# A nanobody against the toxin RelE

A histidine on one helix of the addiction module toxin RelE marked the site studied here, which also took in a neighbouring strand and a helical stretch bearing acidic side chains. The target came from a candidate bacterial phylum, and the binder was a nanobody. All structures and binding effects described here were predicted, not measured.

Target sequence: MPLDSSYSIVVDKKFHKYIEKNLPQQLKKVFDRKLGYLSENPSHPSLNTNPYNVSNKTLKYLGVDAVYEFYINRGFRCIFYVIRAKKQIILAFVGNHEDVKRRFG

Starting nanobody: EVQLVESGGGLVRAGGSLRLSCAASLRTSSDDFYYIGWFRQDPGKEREFVAAIWWNVDGTSYPDSVKGRFTISKDNARNAVYLQMNNLKPEDTAVYYCAVSRAGSRRPELYDYWGQGTQVTVSS

Computed backbone of the complex, before any changes:
Amino acid sequence: MPLDSSYSIVVDKKFHKYIEKNLPQQLKKVFDRKLGYLSENPSHPSLNTNPYNVSNKTLKYLGVDAVYEFYINRGFRCIFYVIRAKKQIILAFVGNHEDVKRRFG
Amino acid sequence: EVQLVESGGGLVRAGGSLRLSCAASLRTSSDDFYYIGWFRQDPGKEREFVAAIWWNVDGTSYPDSVKGRFTISKDNARNAVYLQMNNLKPEDTAVYYCAVSRAGSRRPELYDYWGQGTQVTVSS
Repeated sequence: MPLDSSYSIVVDKKFHKYIEKNLPQQLKKVFDRKLGYLSENPSHPSLNTNPYNVSNKTLKYLGVDAVYEFYINRGFRCIFYVIRAKKQIILAFVGNHEDVKRRFG
Repeated sequence: EVQLVESGGGLVRAGGSLRLSCAASLRTSSDDFYYIGWFRQDPGKEREFVAAIWWNVDGTSYPDSVKGRFTISKDNARNAVYLQMNNLKPEDTAVYYCAVSRAGSRRPELYDYWGQGTQVTVSS
């Protein structure tokens, strides 16, 4: 089932720190535009949202139904969680391939 | 904690423009994200989402009914959010409210703080 505009976006407490730590300054405007697309419609075609494969054990530990990603550019991505019963998206992490693998992998 | 005051409403002919302002007393914090929205309401109806912007970043959202005609913007230095409304139609007539949420949402029940509202009337 695709995500839609009925989903509310919640920001994890540490998300701003991941932006500061992991997101290059020149990509902040790109991220802002992508967040705009996400806020408009999580399935916005320009966002290229994809499921991010994690184990069922990880989903249970996180207390979420699914993990998704969208690309900020070819090297950087944003990770978010979905809780379908609440129609809730949780912005969780930003980083490059190495950062994401270190955190989730 | 958060105070919101709308201004800029009034009477305008169809096809005209108005600019609404929302003075917002937000505290700056690296731990908090705020989503500031405009809603409008006809008597006896539910509040309708009109536009929203993230305070901490520049992400915006609009429904199809106003996309291309309305533009939300912000001035962090003046603690203000603006709604530029162009090509106004009689169906845009409503009380317009500024509101704040910690979630990026179009659902009015997820907004914790609301202004008093400003009347916009569009005559044909």

Numbering runs sequentially along each chain, not by an antibody scheme. In the starting model, the binder's CDR1 loop met target His16, CDR2 lay across the region from Ile9 and Val11 to Asp32, Leu35 and Ser39, and CDR3 ran beside Ser8 and Ile9. Every swap was made in the binder, on the running best.

## CDR2 and the helix around Asp32

Ser61Thr altered a serine that rested against target Ser39. When it was introduced into the starting design, predicted binding declined. The variant could not be placed reliably, so crowding by the added methyl group was only a guess.

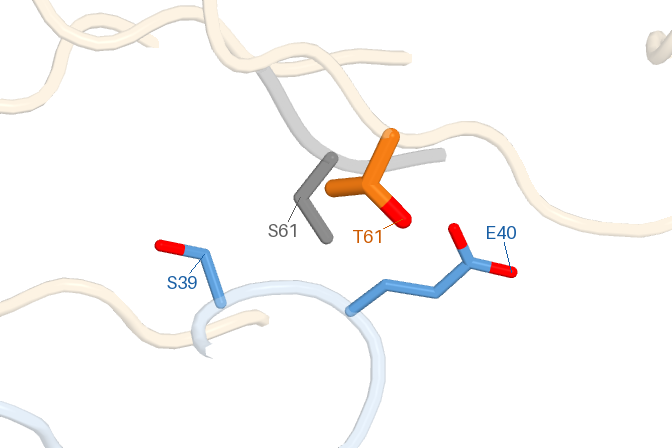
Ser61Thr near target Ser39 and Glu40, with the old side chain gray, the new one orange and target residues blue. Only one of the repeated predictions is pictured each time, with dashes for its possible hydrogen bonds; a bond that most other predictions lack is treated as absent in the text.

Gly59Ala added a methyl group where glycine had only grazed target Asp32 and Gly36. Predicted affinity after the swap stood far above that of the running best, and it was carried forward. Ala59 packed against Asp32 and Leu35, although binder Asp31 stopped packing on target His16. The methyl probably filled a small gap and may also have stiffened the loop.

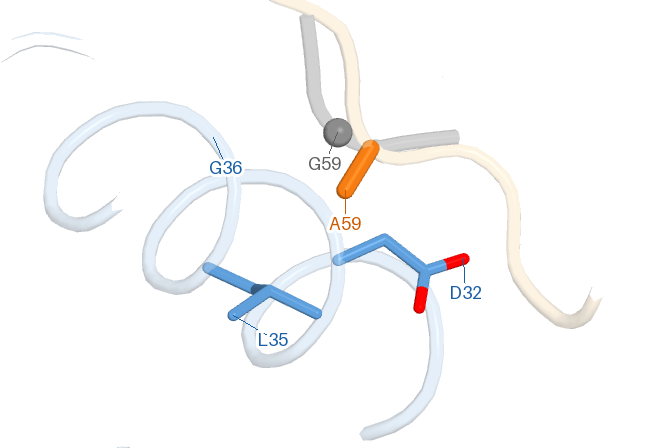
Gly59Ala with target Asp32, Leu35 and Gly36.

Asp58Trp replaced an aspartate that made a backbone hydrogen bond to target Asp32 while holding a like charge close to it. The swap was classed as strongly affinity-reducing in the prediction. Trp58 kept the bond and packed on Asp32, but binder Arg106 lost its contact with target Glu40. The bulky ring may have shifted the fit, outweighing any relief from repulsion.

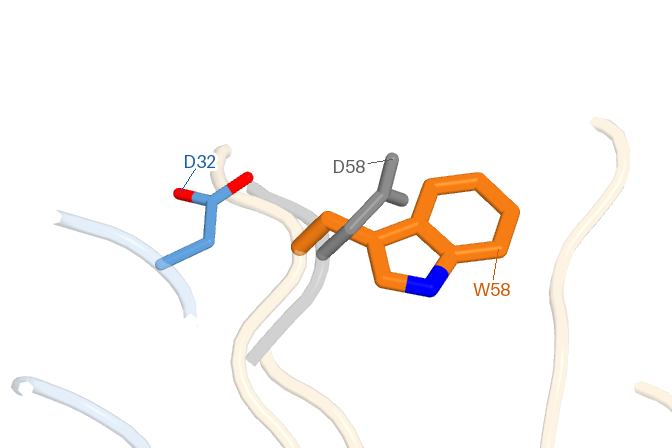
Asp58Trp beside target Asp32.

## The CDR1 and CDR2 contacts

Phe33Leu changed a ring that lay on target Val11 and His16. The variant was predicted to bind the target much worse. Leu33 still reached Val11 but not His16, and new packing between binder Val57 and target Leu35 did not compensate. Spanning this patch seemed to need a broad, flat side chain.

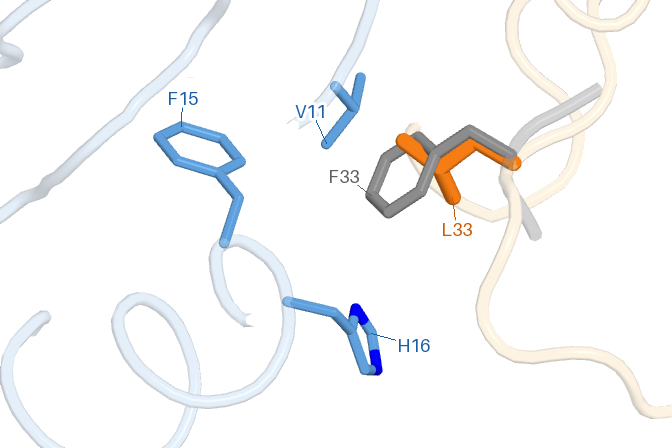
Phe33Leu with target Val11, Phe15 and His16.

Asp58Ser returned to the aspartate facing target Asp32. With this swap in the running best, predicted binding improved, and Ser58 was kept. The backbone hydrogen bond survived and the like-charge pairing was gone. Serine likely succeeded by removing the charge without tryptophan's bulk.

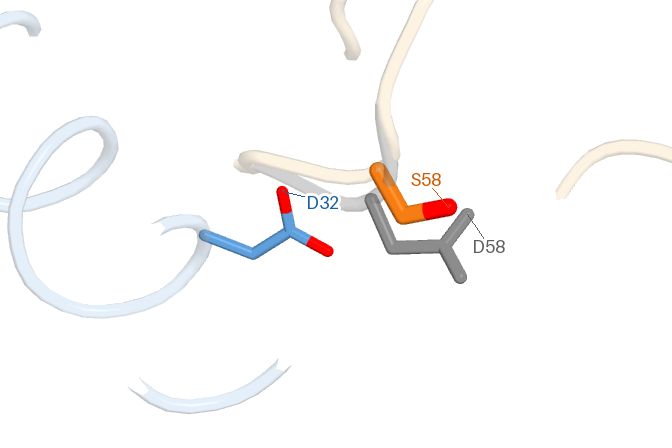
Asp58Ser beside target Asp32.

Ser61Gln lengthened a serine that by then only brushed target Ser39 and Glu40. Computed affinity afterwards stood far below that of the running best. Gln61 packed on both residues and hydrogen-bonded to the Ser39 backbone, so the contacts did not explain the loss.

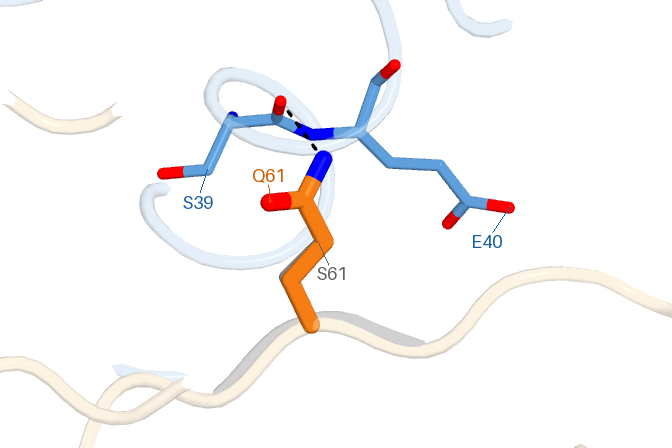
Ser61Gln near target Ser39 and Glu40.

## CDR3 and CDR2 along the strand and helix

Ala103Trp enlarged a residue in faint contact with target Ser8, Ile9 and Val10. The prediction classed it as strongly affinity-reducing. No trustworthy binding arrangement emerged. The ring may have disturbed the adjacent backbone pairing of binder Gly104 with target Ile9.

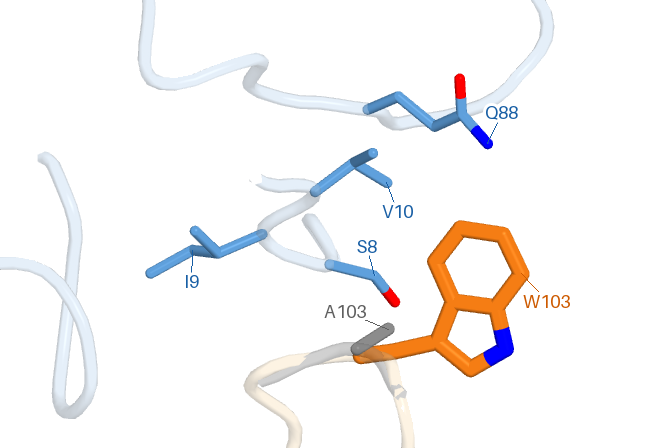
Ala103Trp with target Ser8, Ile9, Val10 and Gln88.

Arg106Glu reversed the charge of a side chain that lay against target Glu40. The variant was expected to bind much worse. Its position on the target was uncertain, but repulsion between the glutamates was a plausible cause.

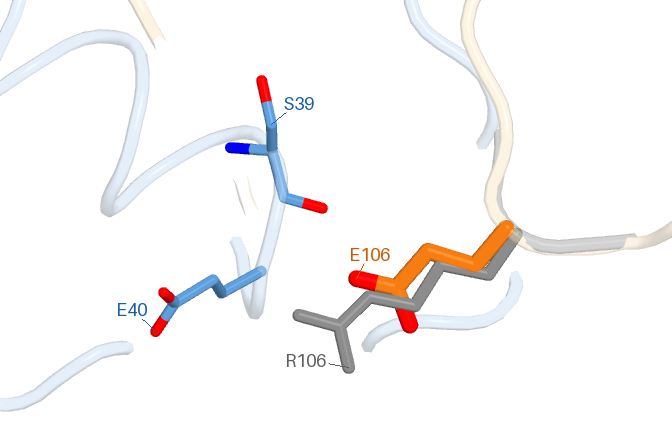
Arg106Glu laid onto the earlier design's pose, near target Ser39 and Glu40.

Ala59Gly removed the methyl group resting on target Asp32 and Leu35. When it entered the running best, predicted binding fell steeply. Gly59 merely skimmed Asp32 and no longer reached Leu35, supporting the value of the methyl with Ser58 present too.

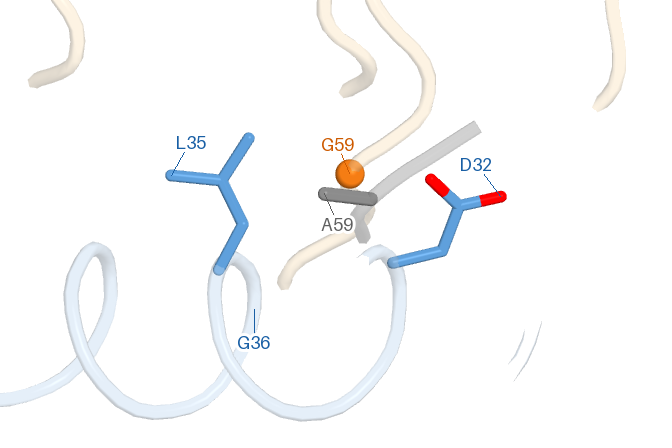
Ala59Gly with target Asp32, Leu35 and Gly36.

Ala103Leu revisited the alanine at the fringe of target Ser8, Ile9 and Val10. Modelled affinity after the swap lay far below that of the running best. Leu103 did pack on Ser8 and Val10, yet taken with the tryptophan result, this suggested that bulk beside the strand cost more than it gained.

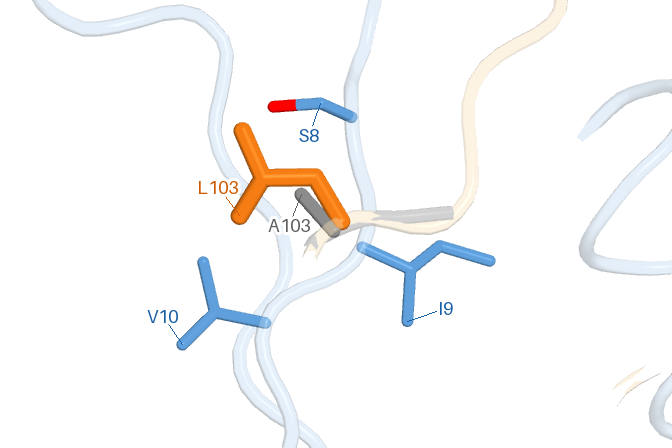
Ala103Leu with target Ser8, Ile9 and Val10.

## The aromatic residues of CDR1

Tyr35Arg replaced a tyrosine that made only glancing contact with target Ser39. The swap was predicted to be strongly affinity-reducing. Arg35 touched Ser39 just as lightly, while binder Asp31 gained a salt bridge to target Lys17 and binder Phe33 reached target Phe15. These gains did not account for the decline; the tyrosine may have supported the nanobody's own loops.

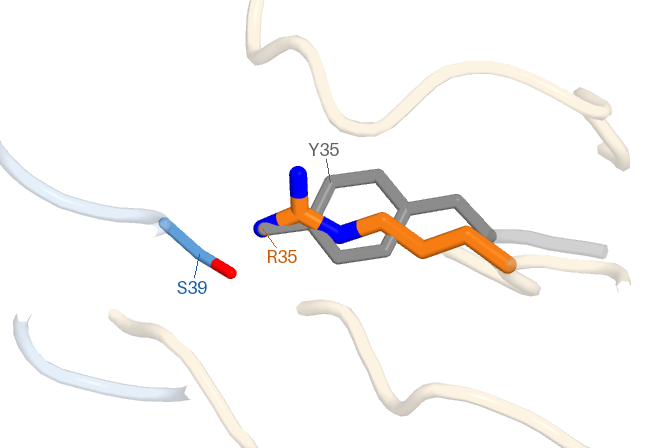
Tyr35Arg near target Ser39.

Tyr35Phe took only the hydroxyl from that same tyrosine near target Ser39. The variant was predicted to bind worse. The faint contact was unchanged and offered no explanation, though the milder loss hinted that both ring and hydroxyl mattered.

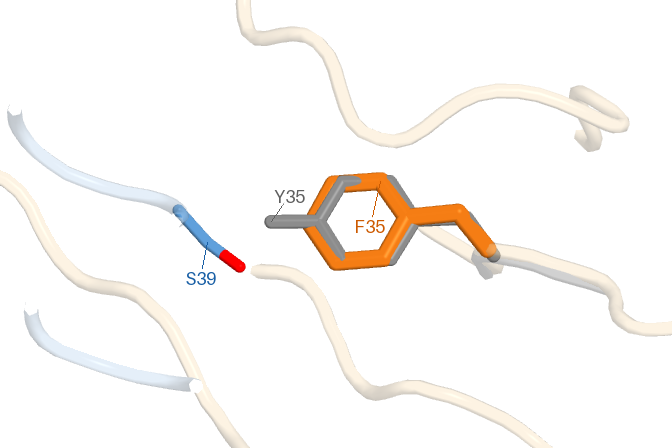
Tyr35Phe near target Ser39.

Phe33Tyr added a hydroxyl to the ring on target Val11 and His16. On its introduction, predicted binding declined. Tyr33 kept that packing and hydrogen-bonded to His16, but binder Ser58 lost its backbone bond to target Asp32. Accommodating the hydroxyl may have nudged CDR2 out of place.

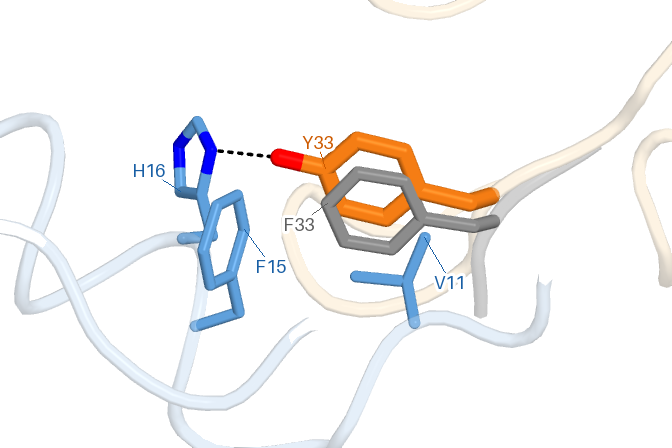
Phe33Tyr with target Val11, Phe15 and His16.

## The edge and centre of CDR2

Thr60Asn changed a threonine that scarcely reached target Gly36. Predicted affinity afterwards stood far below that of the running best. Asn60 was similarly peripheral, and binder Arg107 gained a hydrogen bond to the backbone of target Ser6, leaving the loss unexplained.

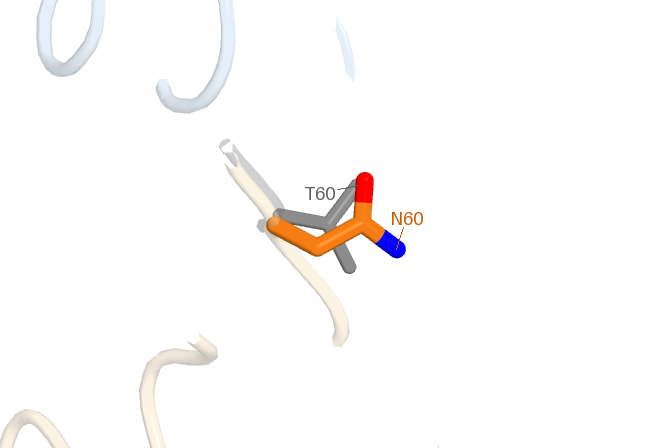
Thr60Asn, with no target residue close enough to be drawn.

Ser61Pro put a rigid ring in place of the serine skirting target Ser39 and Glu40. It was classed as strongly affinity-reducing in the computation. The complex could not be modelled with confidence. Proline may have distorted the backbone, and with threonine and glutamine also faring poorly, this position appeared to favor a small residue.

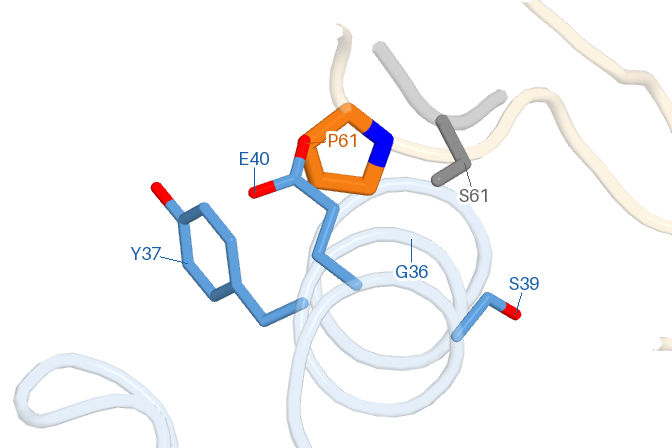
Ser61Pro laid onto the earlier design's pose, near target Gly36, Tyr37, Ser39 and Glu40.

Trp54Met replaced a tryptophan that packed on target Ile9, Val11 and Leu35 and hydrogen-bonded to Ser39. The variant was predicted to bind far worse. No dependable pose was found. Flexible methionine presumably could supply neither the broad hydrophobic face nor the indole's hydrogen bond donor.

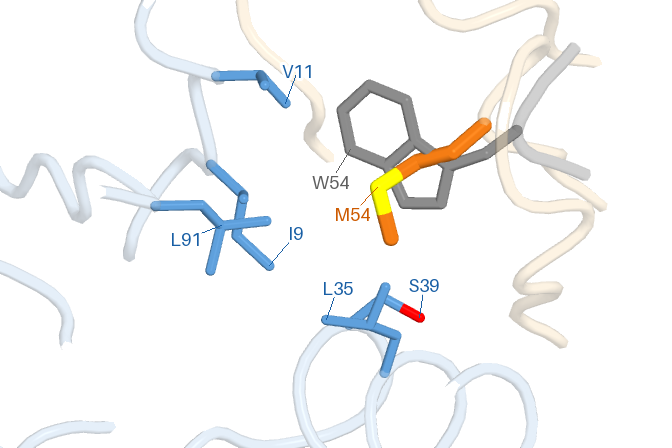
Trp54Met with target Ile9, Val11, Leu35, Ser39 and Leu91.

## The His16 patch and the Gly36 rim

Phe33Trp widened the ring lying on target Val11 and His16. When it was placed in the running best, predicted binding improved, and Trp33 was carried forward. It retained both contacts and extended to Phe15 and Ile19. Binder Arg106 also gained a salt bridge to target Glu40, and Arg107 a hydrogen bond to the target Ser6 backbone. The indole probably covered this largely hydrophobic patch more fully than leucine, phenylalanine or tyrosine had.

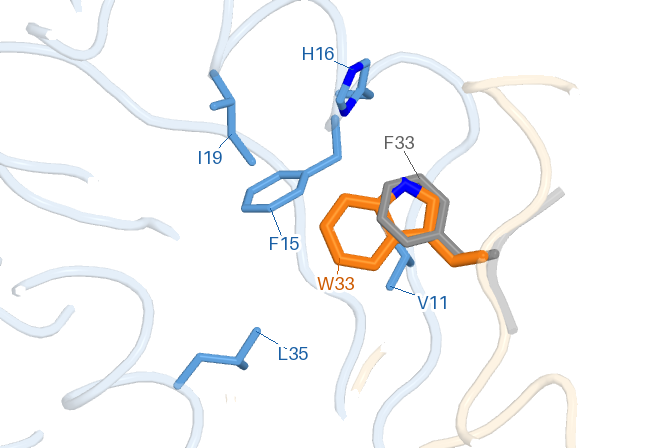
Phe33Trp with target Val11, Phe15, His16, Ile19 and Leu35.

Thr60Lys put a positive charge where threonine grazed target Gly36. Predicted affinity stood about level with that of the running best, and Thr60 was retained. Lys60 only brushed Gly36 and Glu40. Binder Tyr62 gained a backbone hydrogen bond to Glu40 while Arg106 lost its salt bridge there, changes that may have cancelled.

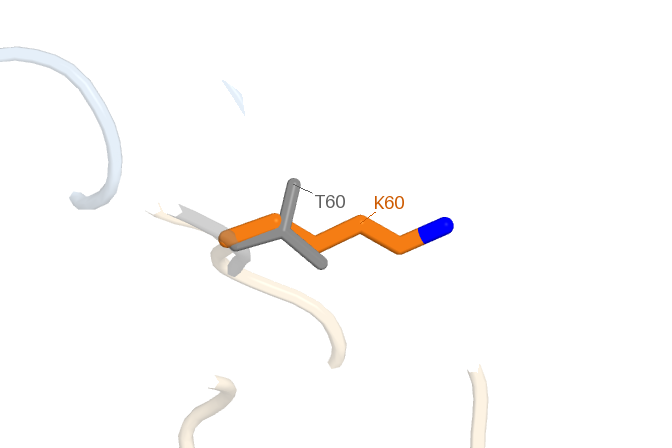
Thr60Lys, with no target residue close enough to be drawn.

## The complete interface

The best design overall was Phe33Trp/Asp58Ser/Gly59Ala. It had a confidently modelled interface and was predicted to bind far better than the start.

Final nanobody: EVQLVESGGGLVRAGGSLRLSCAASLRTSSDDWYYIGWFRQDPGKEREFVAAIWWNVSATSYPDSVKGRFTISKDNARNAVYLQMNNLKPEDTAVYYCAVSRAGSRRPELYDYWGQGTQVTVSS

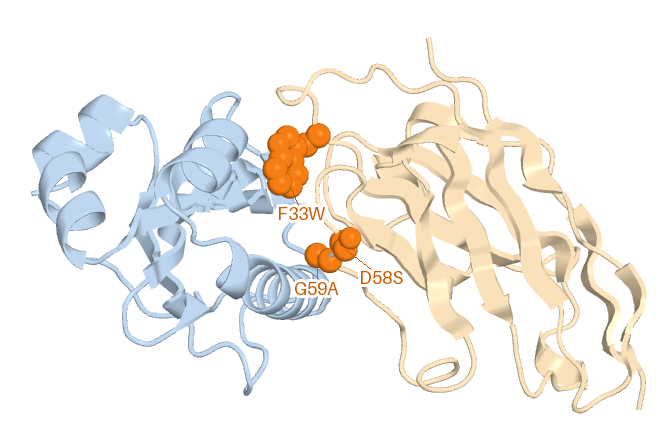
The final complex, with the target pale blue, the binder pale orange and the side chains that differ from the start shown as orange spheres.

Against this target, the predictions favored large aromatic anchors: binder Trp33 over target Val11, Phe15, His16 and Ile19, and binder Trp54 over Ile9, Val11 and Leu35, with a hydrogen bond to Ser39. Near target Asp32 they favored small, uncharged residues, namely serine at binder position 58 and alanine at 59. Target Glu40 was met by positive charges from binder Arg106 and framework Lys67, and the target strand by the backbone of binder Gly104, although Lys67 and Gly104 were never varied.

The predictions disfavored acidic side chains facing Asp32 or Glu40, aliphatic replacements for the anchors, and added bulk at binder positions 58, 61 and 103. They also favored keeping binder Tyr35 and avoiding asparagine at position 60, even though both positions had little contact with the target.